A surface made mostly of helices poses a problem of fit: a binder must cover small alanines and serines, bulkier nonpolar side chains and scattered charges, all with one set of loops and the framework beneath them. Here that surface belongs to a phospholipid transport system transporter-binding protein from Undibacterium, and the binder is a nanobody. Every structure and outcome that follows is computed, not measured.

Target sequence: MYTVTGELSHDNANAVVAAGLSAIAAGQSAFDLSALTKIDSSAVAVMIAWQRQAIQKGVQLQFSGYSASLLSLLALYGLNEQFQLHTPERH

Starting nanobody: QVQLQESGGGLVQAGGSLRLSCVASGRLSSDTLSVWFRQAPGKERKFVAAIWDDAALYAESVKGRFTISRDNAKNTVHLQMNSLKPEDTAVYYCHSKDFSTDRAYWGKGTQVTVSS

Backbone model:
């Protein structure tokens, strides 16, 4: 499980992308988004960059810990079906 | 004020090709997410392709047939559509989100019709 940290801003998005690309290269495919402190539409661009790399390597990324705001952004862009979004079930 | 204008749509036979262009009237920063959507009559708008920096992502239904690209010098995003099928018939919209200004823009759409 790779835990994504920091906030997504104009200046920070490239660093967040690079860290995730390194995790994919190291064989990690489960991304935990729960530690991100600020999420805006830059998160969509970051996820696109990660997903492009994962597809190139034949890796299936799974995302968890995402906020309702991120889900709404993905749905706005019609991208919710392009990502594997793991929602833990509660009983 | 930035405006987006699509062009290159039209009527084409199945198996044919079209190249869509989306031109911004003003300068967008290099940190811009660009997306093509399409909407068939009576259906929800659907994702086709996106590009950010040099990373592109495609809907599974168009992967291998469509290519998105960006020419920053001309403020233009292209969608090359090859091996067109009747199910590709839709109005195609371009969208850009400029992260440096946090502003989003939409074009008015261009019709693509693929005859069987």
């Amino acid at each position: 499980m790779y835990t994504v940290t920091g906030e997504l801003s104009h200046d920070n998005a490239n660093a967040v992308v690079a860290a995730g690309l390194s995790a994919i290269a190291a064989g990690q495919s489960a991304f935990d988004l729960s530690a991100l402190t600020k999420i805006d539409s830059s998160a969509v661009a970051v996820m696109i960059a990660w997903q492009r790399q994962a597809i190139q390597k034949g890796v299936q990324l799974q995302f968890s810990g995402y906020s309702a705001s991120l889900l709404s952004l993905l749905a706005l862009y019609g991208l919710n079906e392009q990502f594997q979004l793991h929602t833990p079930e509660r009983h | 004020q930035v405006q987006l204008q699509e062009s290159g749509g039209g009527l084409v036979q199945a198996g044919g090709s079209l190249r869509l262009s989306c031109v911004a009237s003003g300068r967008l920063s290099s940190d811009t997410l660009s997306v093509w959507f399409r909407q068939a009559p009576g259906k929800e708008r659907k994702f086709v392709a996106a590009i950010w920096d040099d990373a592109a992502l495609y809907a599974e239904s168009v992967k291998g047939r469509f290519t998105i690209s960006r020419d920053n010098a001309k403020n233009t995003v292209h969608l090359q559509m090859n091996s067109l099928k009747p199910e590709d018939t839709a109005v195609y919209y371009c969208h850009s989100k400029d992260f440096s200004t946090d502003r989003a823009y939409w074009g008015k759409g261009t019709q693509v019709t693929v005859s069987s």

Numbering runs sequentially along each chain, without an antibody scheme. All mutations are in the binder, and each round builds on the best design so far, called the baseline.

Round 1 makes L33I/F99I. In CDR1, L33 rests on target I48 and Y77, while F99 in CDR3 covers target S41, S42 and A45. With both mutations, engagement with the target is predicted to improve, and the pair enters the baseline. I33 now meets target V44, A45 and Y77, and I99 meets H10, S41 and S42. Binder A55, L57 and S100 also gain contacts, so the branched side chains may let the whole face settle more closely.

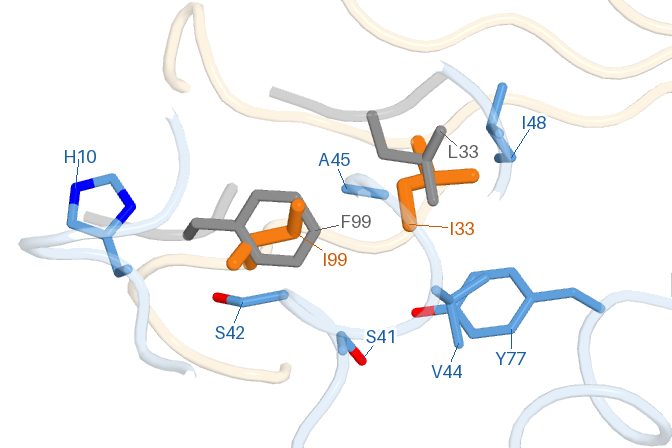
L33I/F99I near target H10, S41, A45 and Y77, with old side chains gray, new ones orange and target residues blue. Dashes in these pictures mark polar contacts in a single prediction; the text counts only contacts that most of the models share.

Round 2 tries A55V/K97I. A55 in CDR2 nestles against target I48, A49 and R52, and K97 in CDR3 lies on target Y77. The variant is predicted to be a far worse binder, with no reliable docked structure. Crowding at 55 or lost polarity at 97 could be responsible.

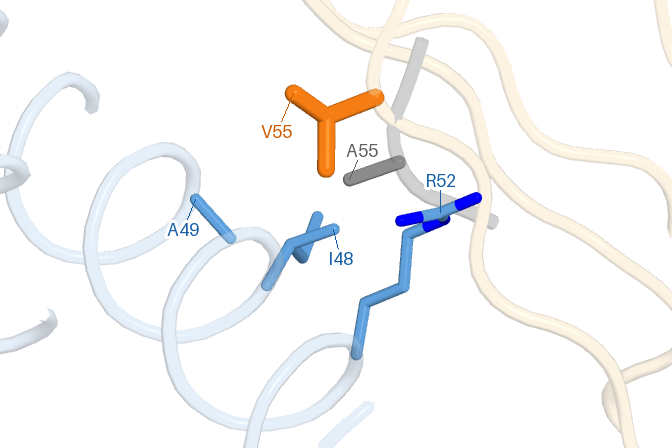
A55V beside target I48, A49 and R52.

Round 3 brings L57G/Y58L to CDR2. L57 contacts target I48, Q51 and F83, whereas Y58 only grazes Q82. The change seems to hurt predicted binding badly, leaving the binder's placement uncertain. Glycine removes a nonpolar side chain and loosens the backbone, making it the likelier culprit.

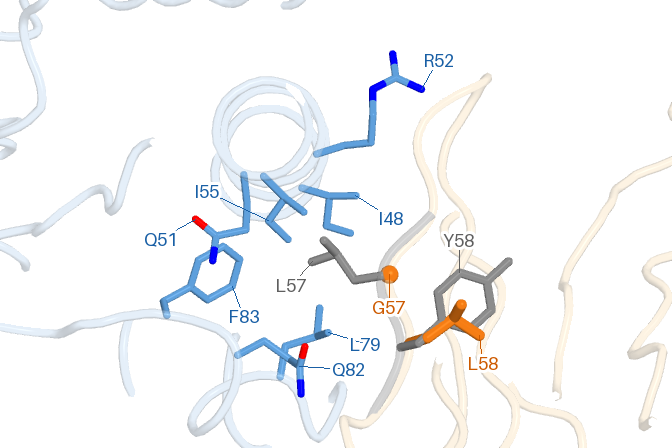
L57G/Y58L overlaid on the baseline pose, near target I48, Q51, Q82 and F83.

Round 4 tests I99Y alone, replacing the isoleucine against target H10, S41 and S42. Computed binding strength shrinks sharply, and no convincing complex emerges. A broad, rigid ring may not fit where isoleucine now sits.

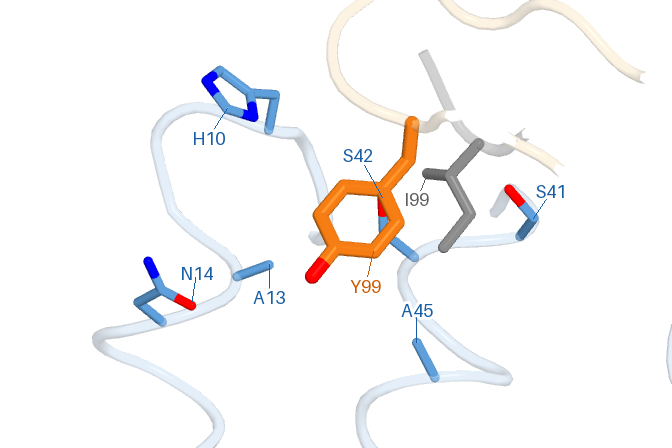
I99Y among target H10, S41, S42 and A45.

Round 5 combines D31E/K97P. D31 in CDR1 brushes target H10, and K97 leans on target Y77. The predicted consequence is weakened binding. The longer E31 hydrogen-bonds to H10 and P97 still touches Y77, but I99 loses target S42 and S100 loses H10. Proline may distort CDR3, costing more than the new bond returns.

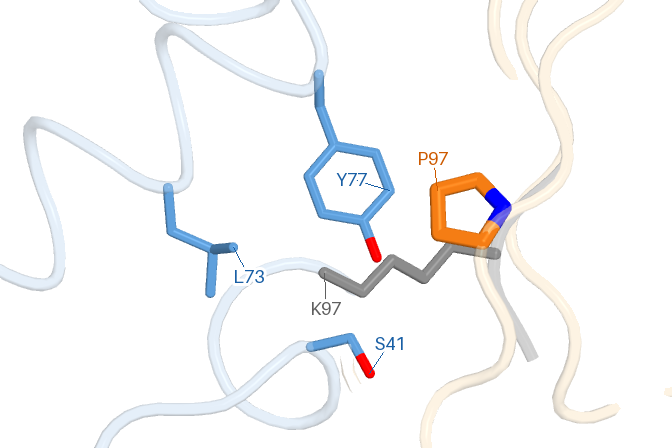
K97P near target S41, L73 and Y77.

Round 6 introduces W52F/K97H. W52 in CDR2 spans target V17, A45, I48 and A49, and K97 again starts on target Y77. The pair is expected to impair engagement. H97 hydrogen-bonds to Y77 and touches S41, but F52 gives up V17 and A49, and I99 slips off S42. The smaller ring at 52 probably covers too little of this nonpolar patch.

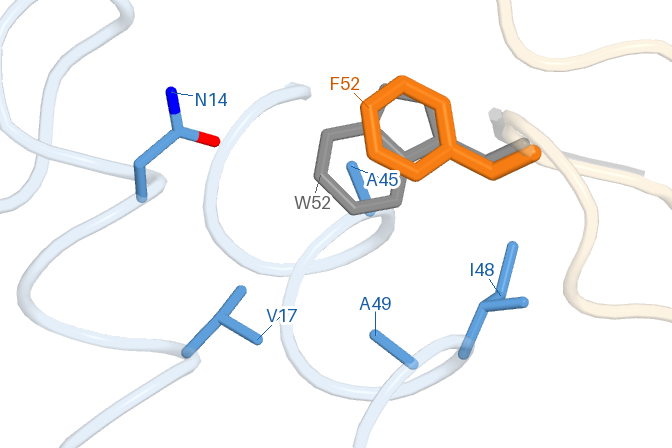
W52F against target V17, A45, I48 and A49.

Round 7 makes only K97T, shortening the side chain on target Y77. This variant is modelled as a better binder and becomes the baseline. T97 both touches Y77 and hydrogen-bonds to it, while binder D102 gains a bond to the backbone of target S41 and L57 reaches R52. Threonine's methyl and hydroxyl plausibly match tyrosine's mixed character, without the cost of confining a flexible, charged lysine.

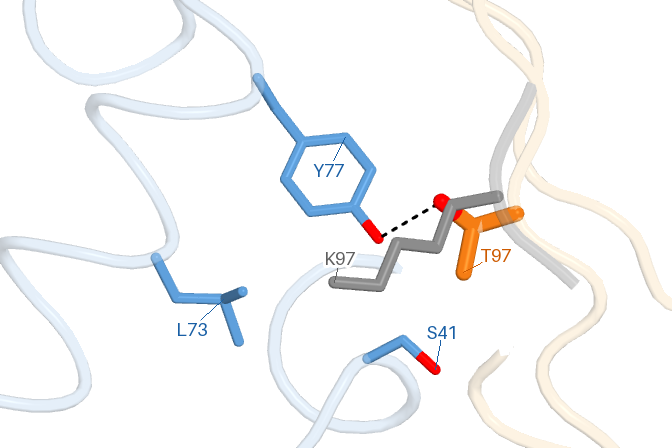
K97T beside target S41, L73 and Y77.

Round 8 tries A104G, at a CDR3 position with no lasting target contact. The change seems to do little to predicted binding and is not kept. G104 also stays clear of the target. Binder V35 gains target Y77 while F37 loses G78 and L57 loses R52, shifts that may roughly cancel.

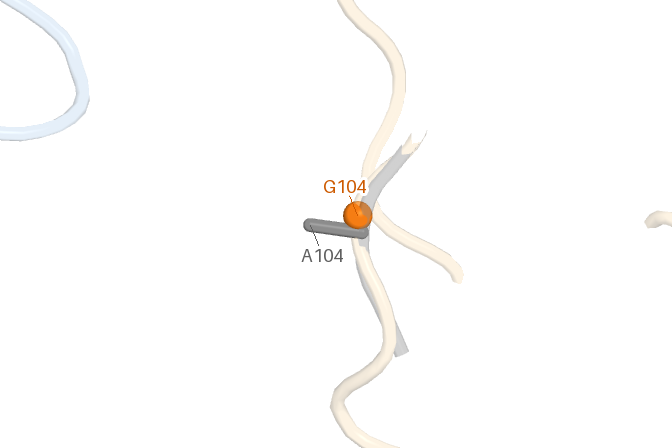
A104G, with no target residue near enough to draw.

Round 9 pairs L57Y/S100D. L57 sits among target I48, Q51, R52 and F83, and S100 in CDR3 skims target H10. Predicted binding falls steeply, with no dependable pose. Tyrosine may overfill the leucine's niche, or aspartate may bring unwelcome charge toward the region of target D40.

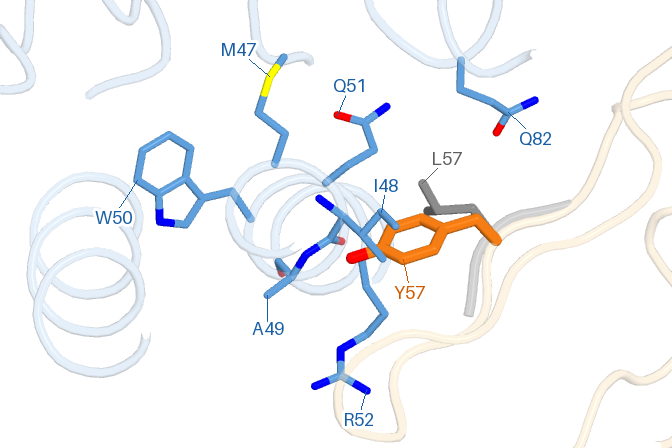
L57Y overlaid on the baseline pose, near target I48, Q51, R52 and Q82.

Round 10 makes A55S/A104D, altering the alanine against target I48, A49 and R52 and the one away from the interface. The computed consequence is greatly weakened binding, and the complex is poorly defined. A hydroxyl may be costly to bury at 55, although a charge at 104 could also disturb CDR3.

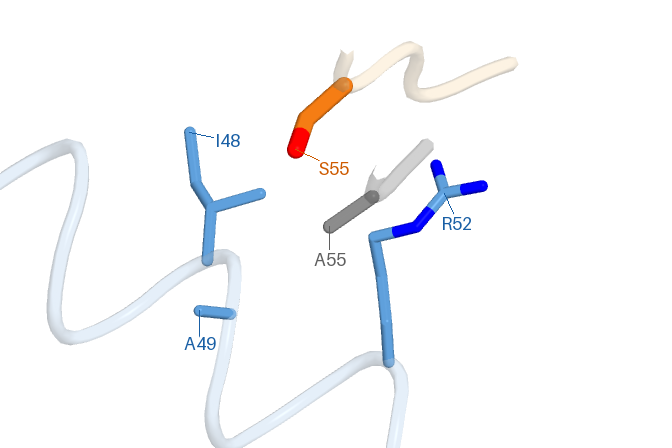
A55S facing target I48, A49 and R52.

Round 11 turns to T32V/D53G, in CDR1 and CDR2, where neither residue steadily touches the target. These mutations are predicted to enhance engagement, and both join the baseline. The new residues make no steady contact either, so contacts do not explain the gain. An effect on loop shape is possible.

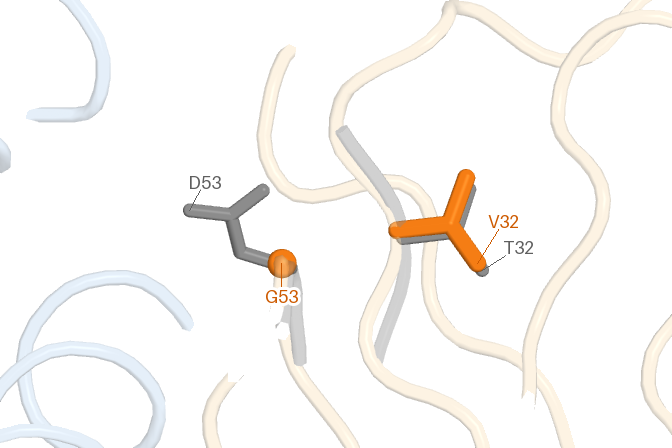
T32V/D53G, with no target residue close enough to show.

Round 12 applies D54E/D102T. D54 in CDR2 holds target R52 through a salt bridge and a backbone hydrogen bond. D102 in CDR3 hydrogen-bonds to target S41, including its backbone, despite lying near the like-charged D40. The variant is predicted to be a much poorer binder and lacks a trustworthy pose. Since glutamate keeps the charge and threonine removes a repulsion, the loss suggests that exact geometry matters at one or both positions.

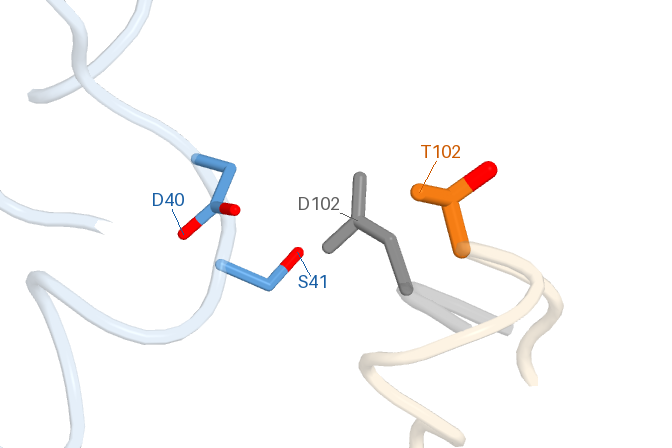
D102T next to target D40 and S41.

Round 13 tests D31V/I33L. D31 lightly touches target H10, and I33 fits against target S41, V44, A45 and Y77. The change seems to hurt predicted binding. V31 makes no steady contact, L33 retains only V44 and Y77, and binder F37 loses target G78. Isoleucine, branching nearer the backbone, may fill this spot better than its isomer, though the lost aspartate could contribute.

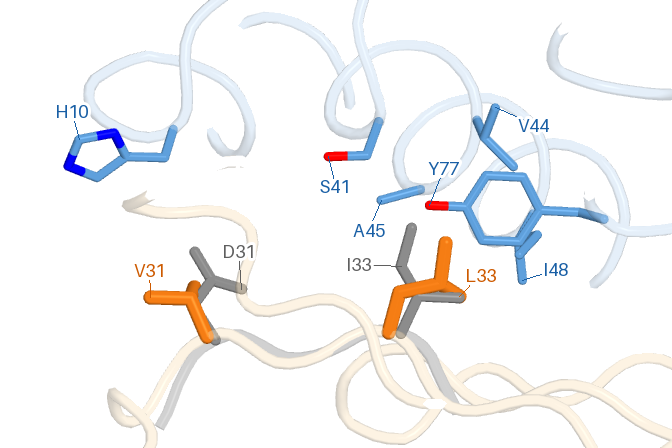
D31V/I33L near target H10, S41, V44, A45 and Y77.

Round 14 introduces A55R/S100W, where A55 meets target I48, A49 and R52, and S100 meets target H10. Modelled binding strength drops drastically, and no clear docking arrangement remains. Arginine would put bulk and positive charge beside R52, while tryptophan may crowd H10.

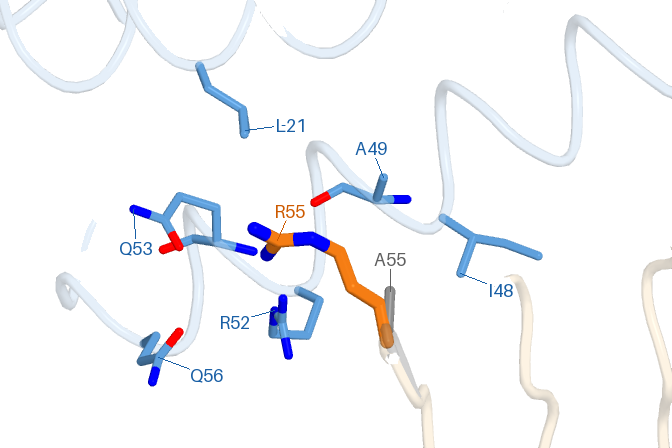
A55R overlaid on the baseline pose, near target I48, A49 and R52.

Round 15 makes I99F, restoring the original residue in place of the isoleucine on target H10, S41 and S42. The predicted consequence is severely weakened binding, without a credible pose. The starting design accommodates phenylalanine, so the ring probably conflicts with the fit that has developed since, as tyrosine may in round 4.

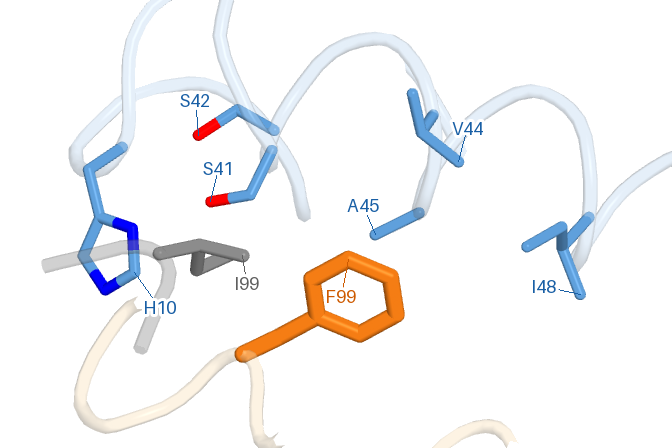
I99F among target H10, S41, S42 and A45.

Round 16 tries A55I/Y58D. A55 lies against target I48, A49 and R52, and Y58 glances off target Q82. Engagement is expected to be impaired. Both new residues keep those contacts, but W52 loses target A13, D54 loses its backbone bond to R52, and S100 loses H10. Isoleucine may nudge CDR2 outward. It does still dock, so size at 55 alone is unlikely to explain round 2.

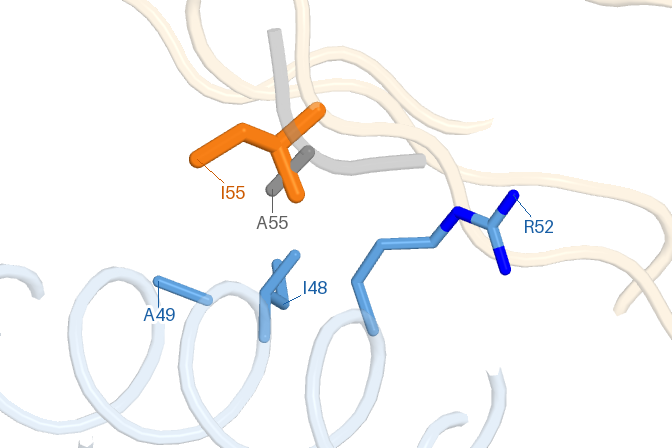
A55I against target I48, A49 and R52.

Round 17 combines I99S/S100Y, where I99 covers target H10, S41 and S42, and S100 adjoins H10. The variant is computed to be a worse binder. Y100 keeps the contact with H10, but S99 only skims H10 and S41. Serine is probably too small to replace isoleucine's packing.

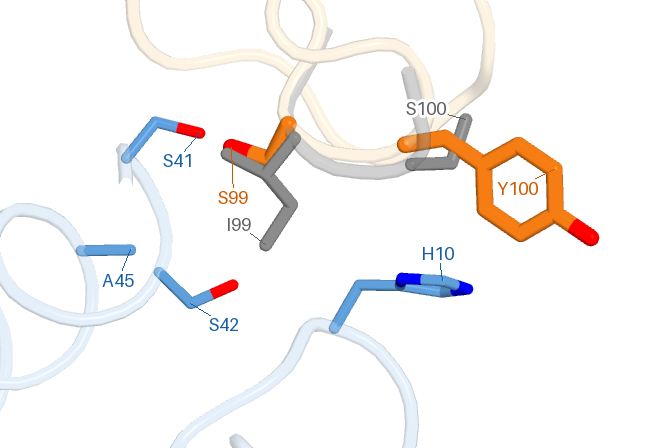
I99S/S100Y near target H10, S41, S42 and A45.

The best design is the baseline from round 11, carrying T32V/L33I/D53G/K97T/F99I. It has a confidently modelled interface and is predicted to bind far better than the starting nanobody.

Final nanobody: QVQLQESGGGLVQAGGSLRLSCVASGRLSSDVISVWFRQAPGKERKFVAAIWGDAALYAESVKGRFTISRDNAKNTVHLQMNSLKPEDTAVYYCHSTDISTDRAYWGKGTQVTVSS

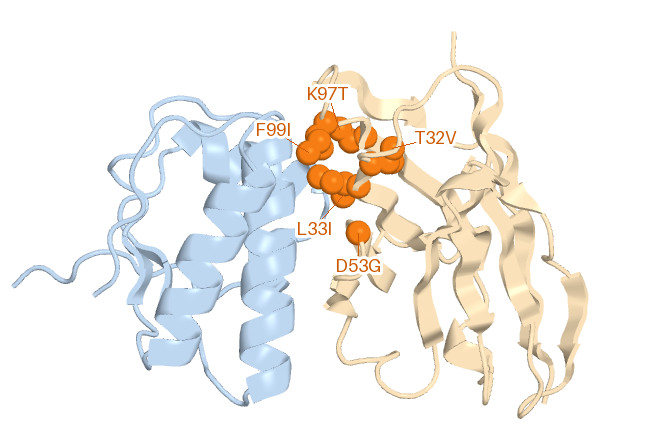
The final complex, with the target pale blue, the binder pale orange and side chains that differ from the start as orange spheres.

For this target, the predictions favor closely fitted nonpolar side chains edged by short polar ones. Target Y77 gathers binder I33, F37, H95 and T97, while framework F47 covers target G78, L79 and Q82. The helical face around target A45, I48 and A49 appears to suit a broad tryptophan at binder position 52, a small alanine at 55 and a leucine at 57. Aspartates at 54 and 102 secure target R52 and S41. The clearest preferences, from single mutations, are threonine over lysine at 97 and isoleucine over aromatic rings at 99. V32 and G53 are favored as a pair, for reasons that remain unclear.

The predictions argue against rings at 99 in this setting and, less certainly because those mutations come in pairs, against shrinking 52 or 99, replacing A55 or L57, and altering the aspartates at 54 and 102. A new hydrogen bond appears worthwhile only when the surrounding packing survives it.